# Side-chain swaps in a minibinder against a bacterial DUF3601 domain-containing protein

The target was a DUF3601 domain-containing protein from bacteria.

Target sequence: MAGDDPGRPAGLDDEYRHLRQGSRYRVVRAFVDYDWITHPIGEVWVFEGSHFVPYHDGLSLFVVIDGRSRQVRLQASAAEQAHIIDAFDKYLVPCDGRG

Starting binder sequence: MSEKKLEKILKAYKKLKKKHDKARKKQGLPPTPFTIKNASDEEVETFLDNVIYYNVFGGSDNPKERELFEKYKEKIIKILRQ

Here is the predicted structure of the unmutated complex.
């Protein structure tokens, strides 16, 4: 039986750049998302999927952090966000989530 | 003289927040709830490096601009946390 997570939104892409649904990743370079929330070094994500809104270039990454579902927003058309997106594999690396 | 540079940074932050919140409104998002006052030291430092530095200094790897930013970072944090 699935946990208490309300579930993944329907219609998400199960891949984004190097991220794959269900895989775990560790933040290795701190960054600030479009909600001005900081993702510190050591933060661990379970990637659930992504959604891109072409109308305003909004990217939503749906992740689980510390057992809580989160939406991490990035803005592809904003220069200070685009450099994070362009080098995303420098910020998040695969990890063996054996914890 | 240093207060003039601090005023420029404060103006840049206010302008950036206004621009950012305006863009979010166009997307149907609320203004950001982030406040430097309530953020941890690590969060404030990351925000300065990732958002303020990039927007004020253009993301340059220029050592002199980085040195200038680091020189004033503590004062910037104090003012923004008031």
């Amino acid at each position: 039986m699935a946990g208490d997570d309300p579930g993944r939104p329907a219609g998400l892409d199960d891949e984004y750049r190097h991220l794959r649904q269900g895989s775990r990743y560790r933040v290795v370079r701190a960054f600030v998302d479009y909600d001005w929330i900081t993702h510190p070094i050591g933060e661990v994500w379970v990637f659930e999927g992504s959604h891109f809104v072409p109308y305003h270039d909004g990217l939503s990454l749906f992740v689980v952090i510390d057992g809580r579902s989160r939406q991490v927003r990035l803005q592809a058309s904003a220069a200070e966000q685009a450099h994070i997106i362009d080098a995303f594999d420098k910020y998040l690396v695969p990890c063996d989530g054996r914890g | 003289m240093s207060e003039k540079k601090l005023e420029k940074i404060l103006k840049a932050y206010k302008k950036l927040k206004k621009k950012h919140d305006k863009a979010r409104k166009k997307q149907g998002l609320p203004p950001t709830p982030f406040t430097i006052k309530n953020a941890s030291d690590e969060e404030v430092e990351t925000f300065l490096d990732n958002v303020i530095y990039y927007n004020v200094f253009g993301g340059s790897d220029n050592p002199k601009e980085r040195e200038l930013f680091e020189k004033y970072k503590e004062k910037i944090i104090k003012i923004l946390r008031q």

All structures and effects on binding described here were computed, not measured.

## 1. Arginine 24 to glutamate

Swapping the binder's arginine 24 to glutamate was predicted to destabilize the complex severely. From the first helix, Arg24 had formed a salt bridge with target Asp35 and a hydrogen bond to the backbone of target Tyr34. The variant yielded no reliable binding pose, probably because glutamate could not donate that bond and would repel the aspartate. The starting sequence remained the working design.

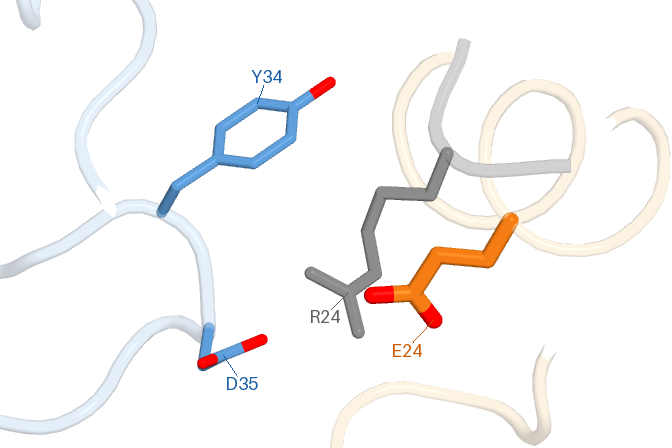
Arginine 24 to glutamate, overlaid on the earlier pose near target Tyr34 and Asp35, with the old side chain gray, the new one orange and target residues blue. In every panel, a dashed line is a polar contact in that particular model; a bond that most other predictions lack is treated as absent in the text.

## 2. Phenylalanine 34 to methionine

Changing the binder's phenylalanine 34 to methionine left the ranking about the same, and the swap was not kept. This loop phenylalanine had rested against target Trp36, whereas methionine made no consistent contact. Binder Arg24 also stopped packing against target Asp35, as did binder Tyr54 against target Glu80. These contacts appeared dispensable.

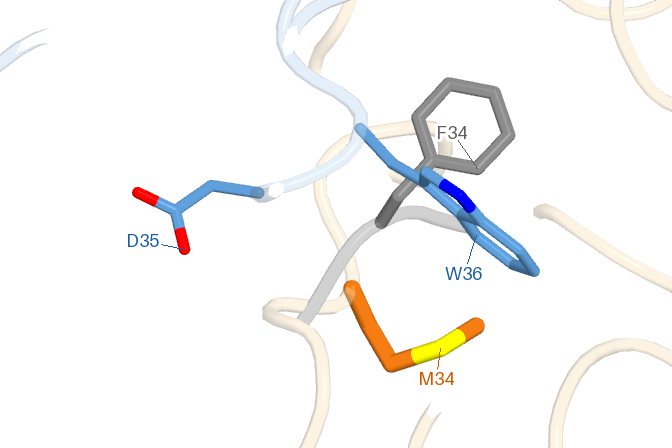
Phenylalanine 34 to methionine, beside target Asp35 and Trp36.

## 3. Histidine 20 to glutamate

The variant carrying histidine 20 to glutamate ranked far lower and was discarded. In the binder's first helix, His20 had lain against target Tyr34 and Trp36, hydrogen bonding to the tyrosine's backbone and to the tryptophan. With glutamate, the binder could not be placed confidently. A carboxylate may have been a poor partner for that backbone, particularly with the acidic target Asp35 adjacent.

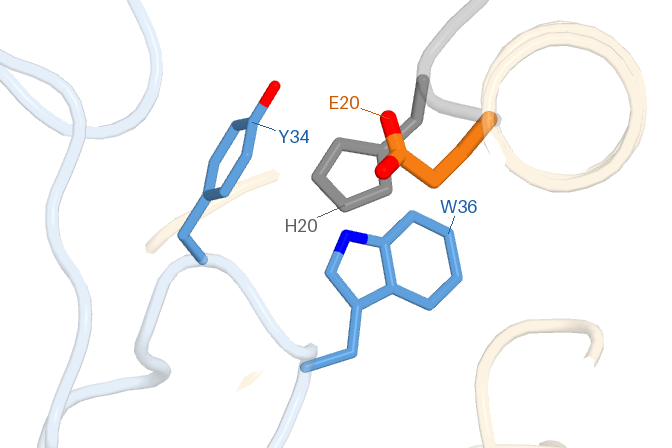
Histidine 20 to glutamate, beside target Tyr34 and Trp36.

## 4. Phenylalanine 47 to tyrosine

After a swap of phenylalanine 47 to tyrosine, the design was predicted to bind far worse, so phenylalanine stayed. Phe47 had reached from the binder's second helix to target Trp36. An added hydroxyl was enough to leave the complex without a convincing model, suggesting a snug, nonpolar site with no room or partner for that group.

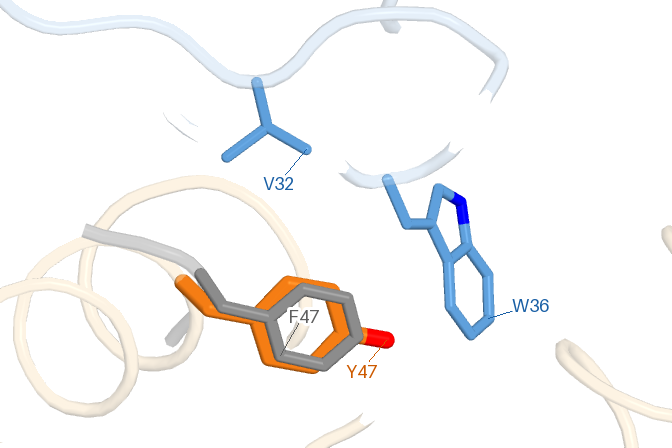
Phenylalanine 47 to tyrosine, overlaid on the earlier pose near target Val32 and Trp36.

## 5. Swaps at positions 23, 24, 29 and 54

This variant combined alanine 23 to asparagine, arginine 24 to glutamine, leucine 29 to isoleucine and tyrosine 54 to phenylalanine. It underperformed the working design in silico and was dropped.

Binder Asn23 gained a hydrogen bond to target Tyr34, but binder His20 and Gln27 lost theirs. Binder Gln24 bonded to target Arg73 in place of arginine's links to target Tyr34 and Asp35. In the binder's loop, Ile29 only grazed the target where leucine had packed against its Tyr34 and Arg73, while binder Phe54 kept target His83 but lost Glu80. The missing salt bridge was a plausible cause, although no swap was isolated.

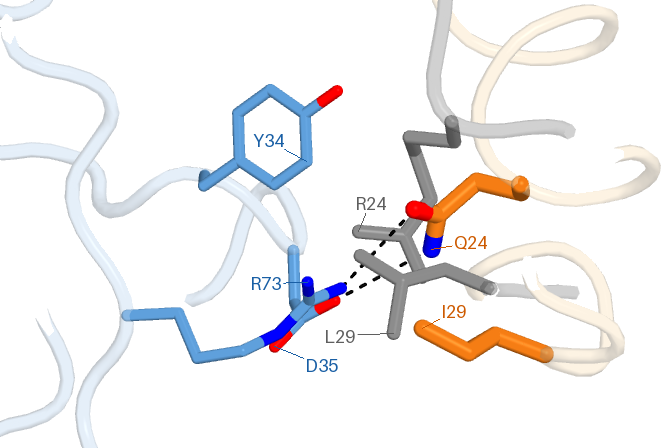
Arginine 24 to glutamine and leucine 29 to isoleucine, beside target Tyr34, Asp35 and Arg73.

## 6. Glutamate 42 to glutamine

Swapping glutamate 42 to glutamine made no appreciable difference to predicted binding and was not adopted. Glu42, in the binder's second helix, had only brushed target Pro40, and glutamine held no lasting contact. Binder Tyr13 settled against target Trp36 without evident benefit. The charge at this peripheral position seemed to matter little.

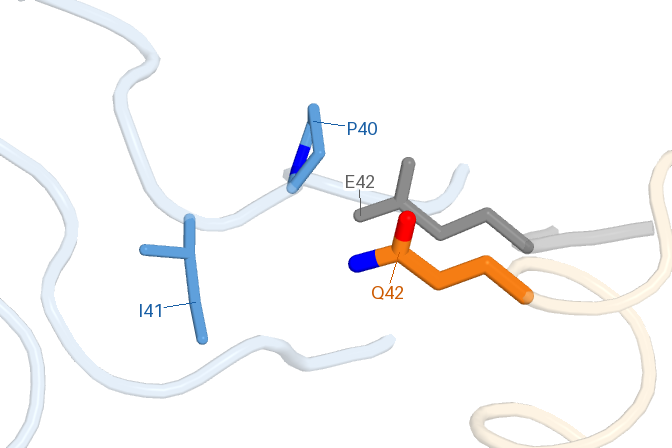
Glutamate 42 to glutamine, beside target Pro40 and Ile41.

## 7. Swaps at positions 13, 24, 50 and 54

Together, tyrosine 13 to asparagine, arginine 24 to serine, asparagine 50 to serine and tyrosine 54 to arginine ranked far lower and were rejected. Binder Tyr13 had only skimmed target Trp36, but binder Asn50 had packed against target Phe31 and Val32 and hydrogen bonded to the valine's backbone. Binder Tyr54 had leaned on target Glu80 and His83. No dependable pose emerged. Serine was perhaps too short to replace either that backbone bond or the salt bridge from position 24.

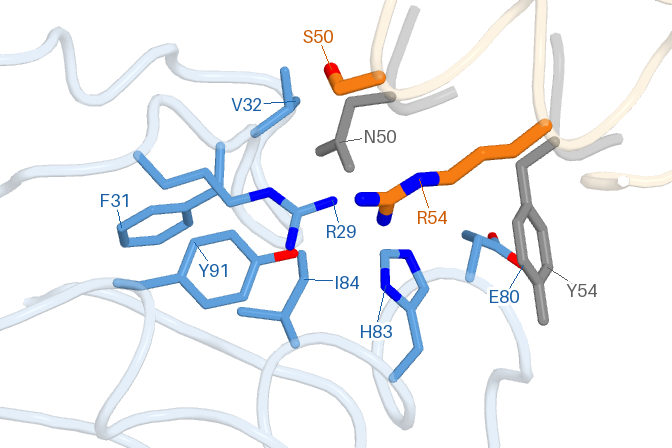
Asparagine 50 to serine and tyrosine 54 to arginine, overlaid on the earlier pose near target Phe31, Val32, Glu80 and His83.

## 8. Phenylalanine 47 to serine

The swap of phenylalanine 47 to serine was predicted to destabilize the complex greatly and was set aside. The binder's placement became uncertain, presumably because a small polar side chain could not cover target Trp36 as the ring had. Taken with the tyrosine result, this suggested a need for closely fitted nonpolar bulk.

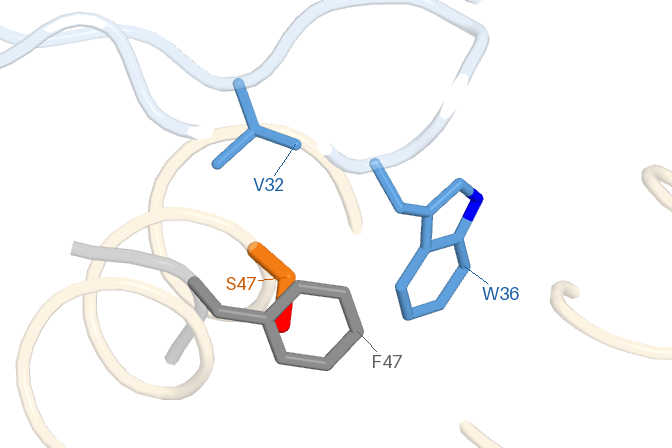
Phenylalanine 47 to serine, beside target Val32 and Trp36.

## 9. Swaps at positions 17, 20, 32 and 54

A variant with lysine 17 to tryptophan, histidine 20 to leucine, threonine 32 to valine and tyrosine 54 to alanine underperformed heavily in silico and was not kept. Binder Lys17, His20 and Thr32 had all bordered target Trp36. Tryptophan might have crowded that site, leucine could not make histidine's hydrogen bonds, and alanine removed the ring beside target His83. Without a trustworthy model, these possibilities could not be separated.

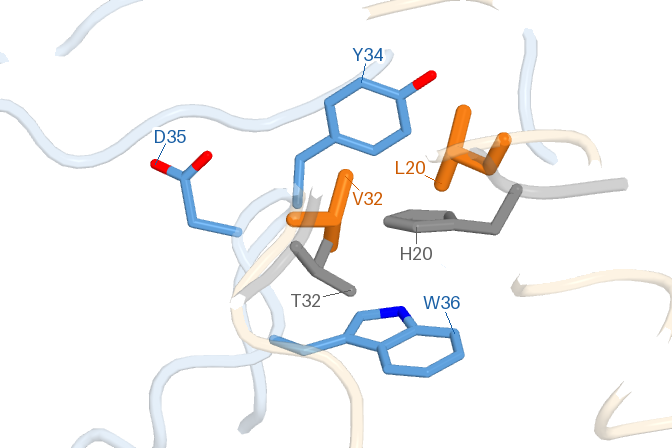
Histidine 20 to leucine and threonine 32 to valine, overlaid on the earlier pose near target Tyr34, Asp35 and Trp36.

## 10. Swaps at positions 16, 20, 32 and 53

Combining leucine 16 to tyrosine, histidine 20 to glutamate, threonine 32 to tyrosine and tyrosine 53 to phenylalanine gave a variant predicted to bind far worse, and the working design stood. No clear binding mode was found. Binder Glu20 had produced the same result alone and may have sufficed here. Rings replacing binder Leu16 and Thr32 could also have crowded target Trp36, whereas binder Tyr53 had made no regular contact.

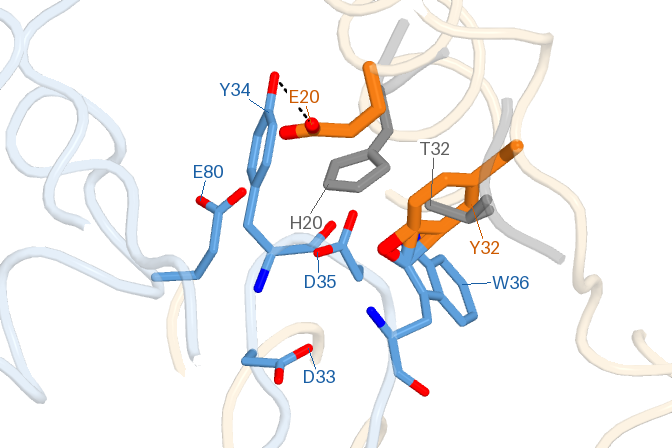
Threonine 32 to tyrosine and histidine 20 to glutamate, beside target Tyr34, Asp35 and Trp36.

## 11. Histidine 20 to lysine

The variant carrying histidine 20 to lysine ranked higher and became the working design. Binder Lys20 preserved the hydrogen bond to the backbone of target Tyr34 and the packing against target Trp36, though not histidine's other contacts. Lysine offers a flexible hydrocarbon stem tipped with a positive hydrogen-bond donor, which may have suited the neighborhood of target Asp35 where glutamate had not.

Elsewhere, binder Gln27 gained a hydrogen bond to target Arg73. Binder Arg24 kept its salt bridge but left target Tyr34 and approached the like-charged target Arg73. The contacts alone therefore did not fully explain the gain.

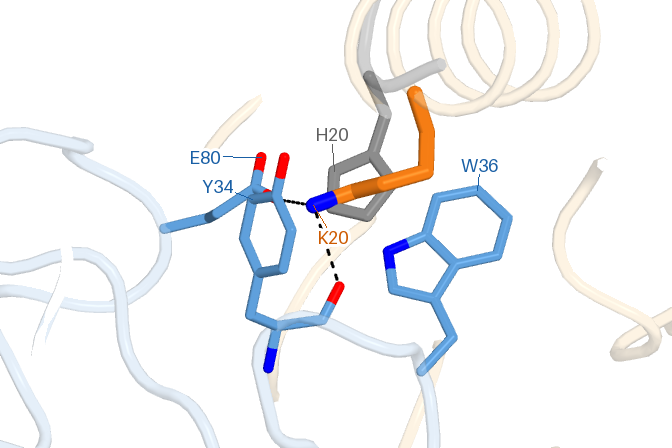
Histidine 20 to lysine, with target Tyr34, Trp36 and Glu80.

## 12. Swaps at positions 23, 24, 34 and 54

The swaps alanine 23 to isoleucine, arginine 24 to lysine, phenylalanine 34 to isoleucine and tyrosine 54 to arginine were jointly predicted to destabilize the complex severely, and none was retained. Binder Arg24 had paired with target Asp35, while the rings of binder Phe34 and Tyr54 had met target Trp36 and His83, respectively. The variant lacked a credible pose, so conserving the charge at position 24 was not enough in this combination.

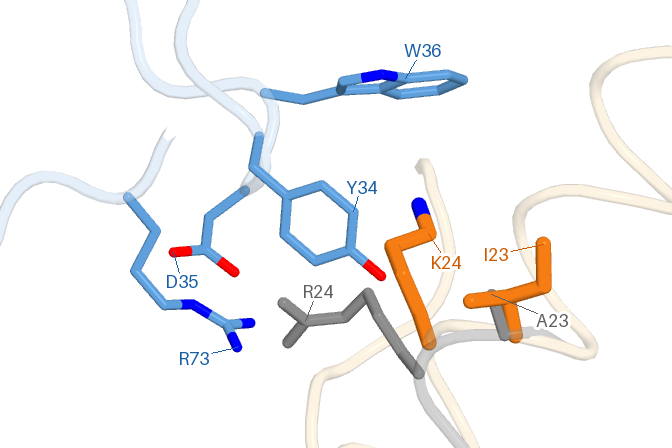
Arginine 24 to lysine and alanine 23 to isoleucine, overlaid on the earlier pose near target Tyr34, Asp35, Trp36 and Arg73.

## 13. Swaps at positions 24, 26, 47 and 54

With arginine 24 to phenylalanine, lysine 26 to valine, phenylalanine 47 to valine and tyrosine 54 to methionine, the binder ranked far below the working design, which was kept. The complex could not be modelled with confidence. Binder Lys26 had held no persistent contact, so likelier causes were the removal of the charge facing target Asp35 and of the ring facing target Trp36, both at positions sensitive to single swaps.

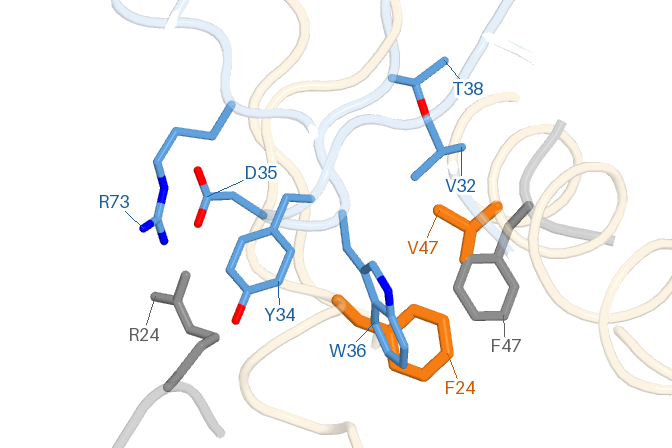
Arginine 24 to phenylalanine and phenylalanine 47 to valine, overlaid on the earlier pose near target Val32, Asp35, Trp36 and Arg73.

## 14. Swaps at positions 5, 32, 46 and 65

This variant joined lysine 5 to leucine, threonine 32 to valine, threonine 46 to valine and glutamate 65 to glycine. It ranked about level with the working design and was not carried forward.

Valine resembles threonine in shape but lacks its hydroxyl, which may explain the tolerance. Binder Val32 stayed against target Trp36 while losing a hydrogen bond to the backbone of target Asp35. Binder Val46 kept target Ala30, Phe31 and Thr38 but lost target Val32. Binder Tyr13 gained packing against target Trp36, and binder positions 5 and 65 lay outside the interface.

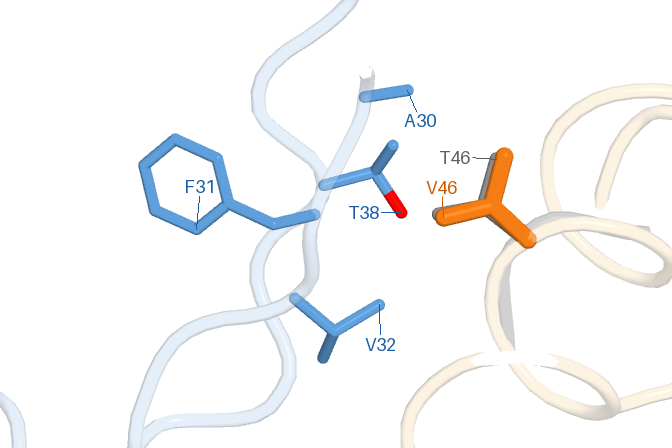
Threonine 46 to valine, beside target Ala30, Phe31, Val32 and Thr38.

## 15. Swaps at positions 9, 21, 27 and 55

A variant with isoleucine 9 to valine, aspartate 21 to asparagine, glutamine 27 to glutamate and asparagine 55 to threonine outperformed the working design in silico and replaced it.

Binder Gln27, at the end of the first helix, had hydrogen bonded to target Tyr34, His56 and Arg73. Glutamate exchanged these bonds for a salt bridge with that arginine, possibly also offsetting its closeness to binder Arg24. In the second helix, binder Thr55 packed against target Glu80, which asparagine had scarcely reached. Binder positions 9 and 21 did not engage the target. Either new contact could have contributed, but neither was tested alone.

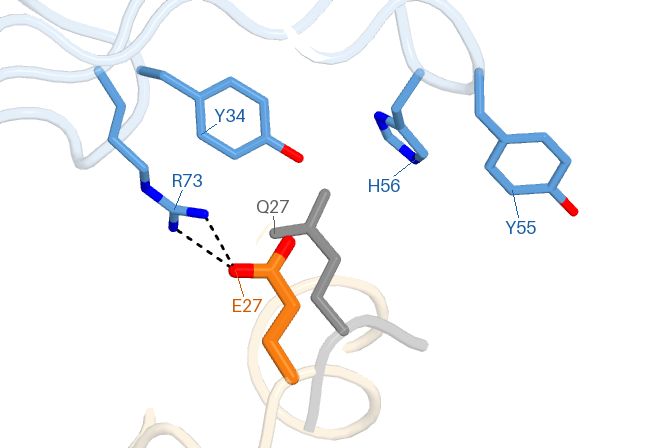
Glutamine 27 to glutamate, beside target Tyr34, Tyr55, His56 and Arg73.

## 16. Swaps at positions 46, 48, 72 and 75

Together, threonine 46 to valine, leucine 48 to valine, tyrosine 72 to histidine and lysine 75 to glutamate were predicted to stabilize the complex, and all entered the working design. Of these, only Val46 consistently touched the target, again meeting its Ala30, Phe31 and Thr38 while giving up its Val32. The same swap had been part of the neutral variant 14, and the contacts did not explain the improvement. Indirect effects within the binder's second and third helices remained possible.

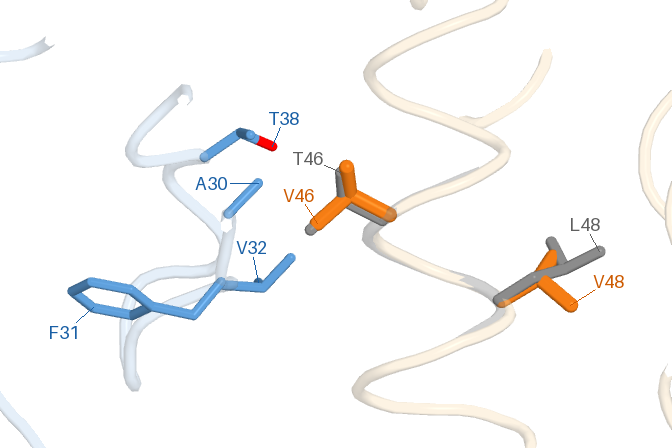
Threonine 46 to valine and leucine 48 to valine, with target Ala30, Phe31, Val32 and Thr38.

## 17. Lysine 64 to glutamate

Predicted binding was essentially unchanged by lysine 64 to glutamate, and lysine was retained. Neither side chain engaged the target from the binder's third helix, which probably explained why a charge reversal had so little effect.

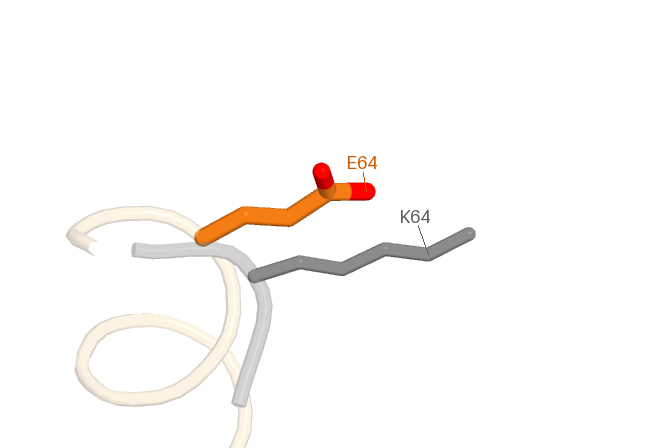
Lysine 64 to glutamate, with no target residue near enough to be drawn.

## 18. Swaps at positions 16, 32, 50 and 54

Combining leucine 16 to tyrosine, threonine 32 to phenylalanine, asparagine 50 to aspartate and tyrosine 54 to lysine gave a variant that ranked far lower and was discarded. In the working design, binder Asn50 had hydrogen bonded to target His83 and the backbone of target Val32, and binder Tyr54 had covered target Ala79 and His83. No reliable arrangement was found for the variant. Aspartate lacks asparagine's amide donor, and the new rings at positions 16 and 32 might have obstructed target Trp36, but the cause remained unresolved.

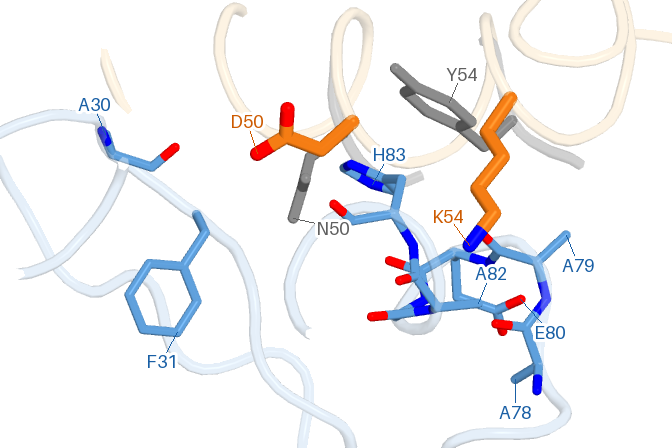
Asparagine 50 to aspartate and tyrosine 54 to lysine, overlaid on the earlier pose near target Phe31, Ala79, Glu80 and His83.

## 19. Swaps at positions 5, 23, 32 and 64

With lysine 5 to glutamate, alanine 23 to glutamate, threonine 32 to valine and lysine 64 to glutamate, the binder roughly matched the working design in silico and did not displace it. Binder positions 5 and 64 stayed out of contact, and binder Glu23, like alanine, only brushed target Tyr34. Binder Val32 again kept its packing against target Trp36 without threonine's hydrogen bond. Binder Asn50 lost its bond to target Val32 but gained packing against target His83, and binder Glu43 left target Thr38. These shifts were apparently minor or offsetting.

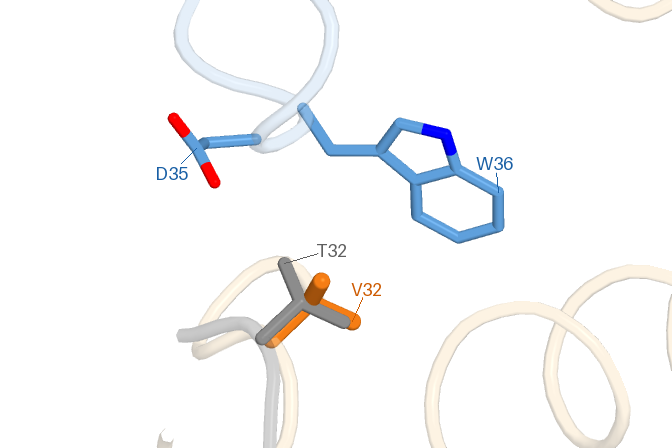
Threonine 32 to valine, beside target Asp35 and Trp36.

## The final design and what the predictions favored

The best design was variant 16, which included the swaps of variants 11 and 15. It ranked far higher than the starting design, and its interface was predicted with confidence.

Final binder sequence: MSEKKLEKVLKAYKKLKKKKNKARKKEGLPPTPFTIKNASDEEVEVFVDNVIYYTVFGGSDNPKERELFEKHKEEIIKILRQ

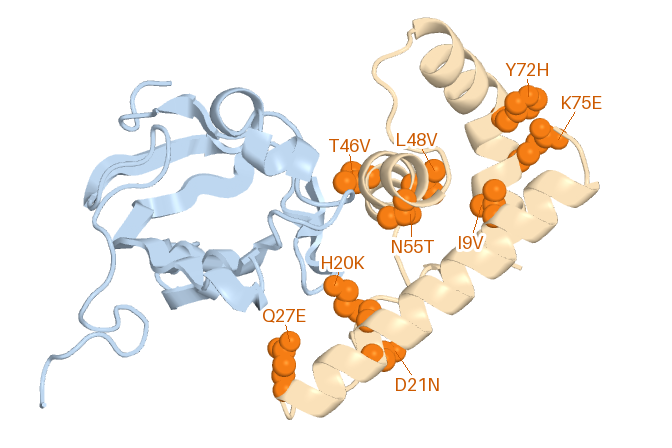
The whole final complex, with the target pale blue, the binder pale orange and side chains that differ from the start shown as orange spheres.

The predictions favored a binder that enclosed target Trp36, here with its own Tyr13, Leu16, Lys17, Lys20, Thr32, Phe34 and Phe47. Position 47 preferred phenylalanine to both tyrosine and serine, whereas the loop tolerated valine at 32 and methionine at 34. Alongside, the favored polar pattern was lysine at 20 bonding to the backbone of target Tyr34, arginine at 24 pairing with target Asp35 and, on evidence from a combined variant, glutamate at 27 facing target Arg73.

Along the second helix, the best models placed a small branched residue at 46 against target Ala30, Phe31 and Thr38, asparagine at 50 between target Val32 and His83, an aromatic ring at 54 against that histidine, and threonine at 55 against target Glu80, although none of these was tested singly. The predictions argued most clearly against glutamate at binder positions 20 and 24 and hydroxyl-bearing side chains at 47, and more tentatively against bulky rings at 16 and 32.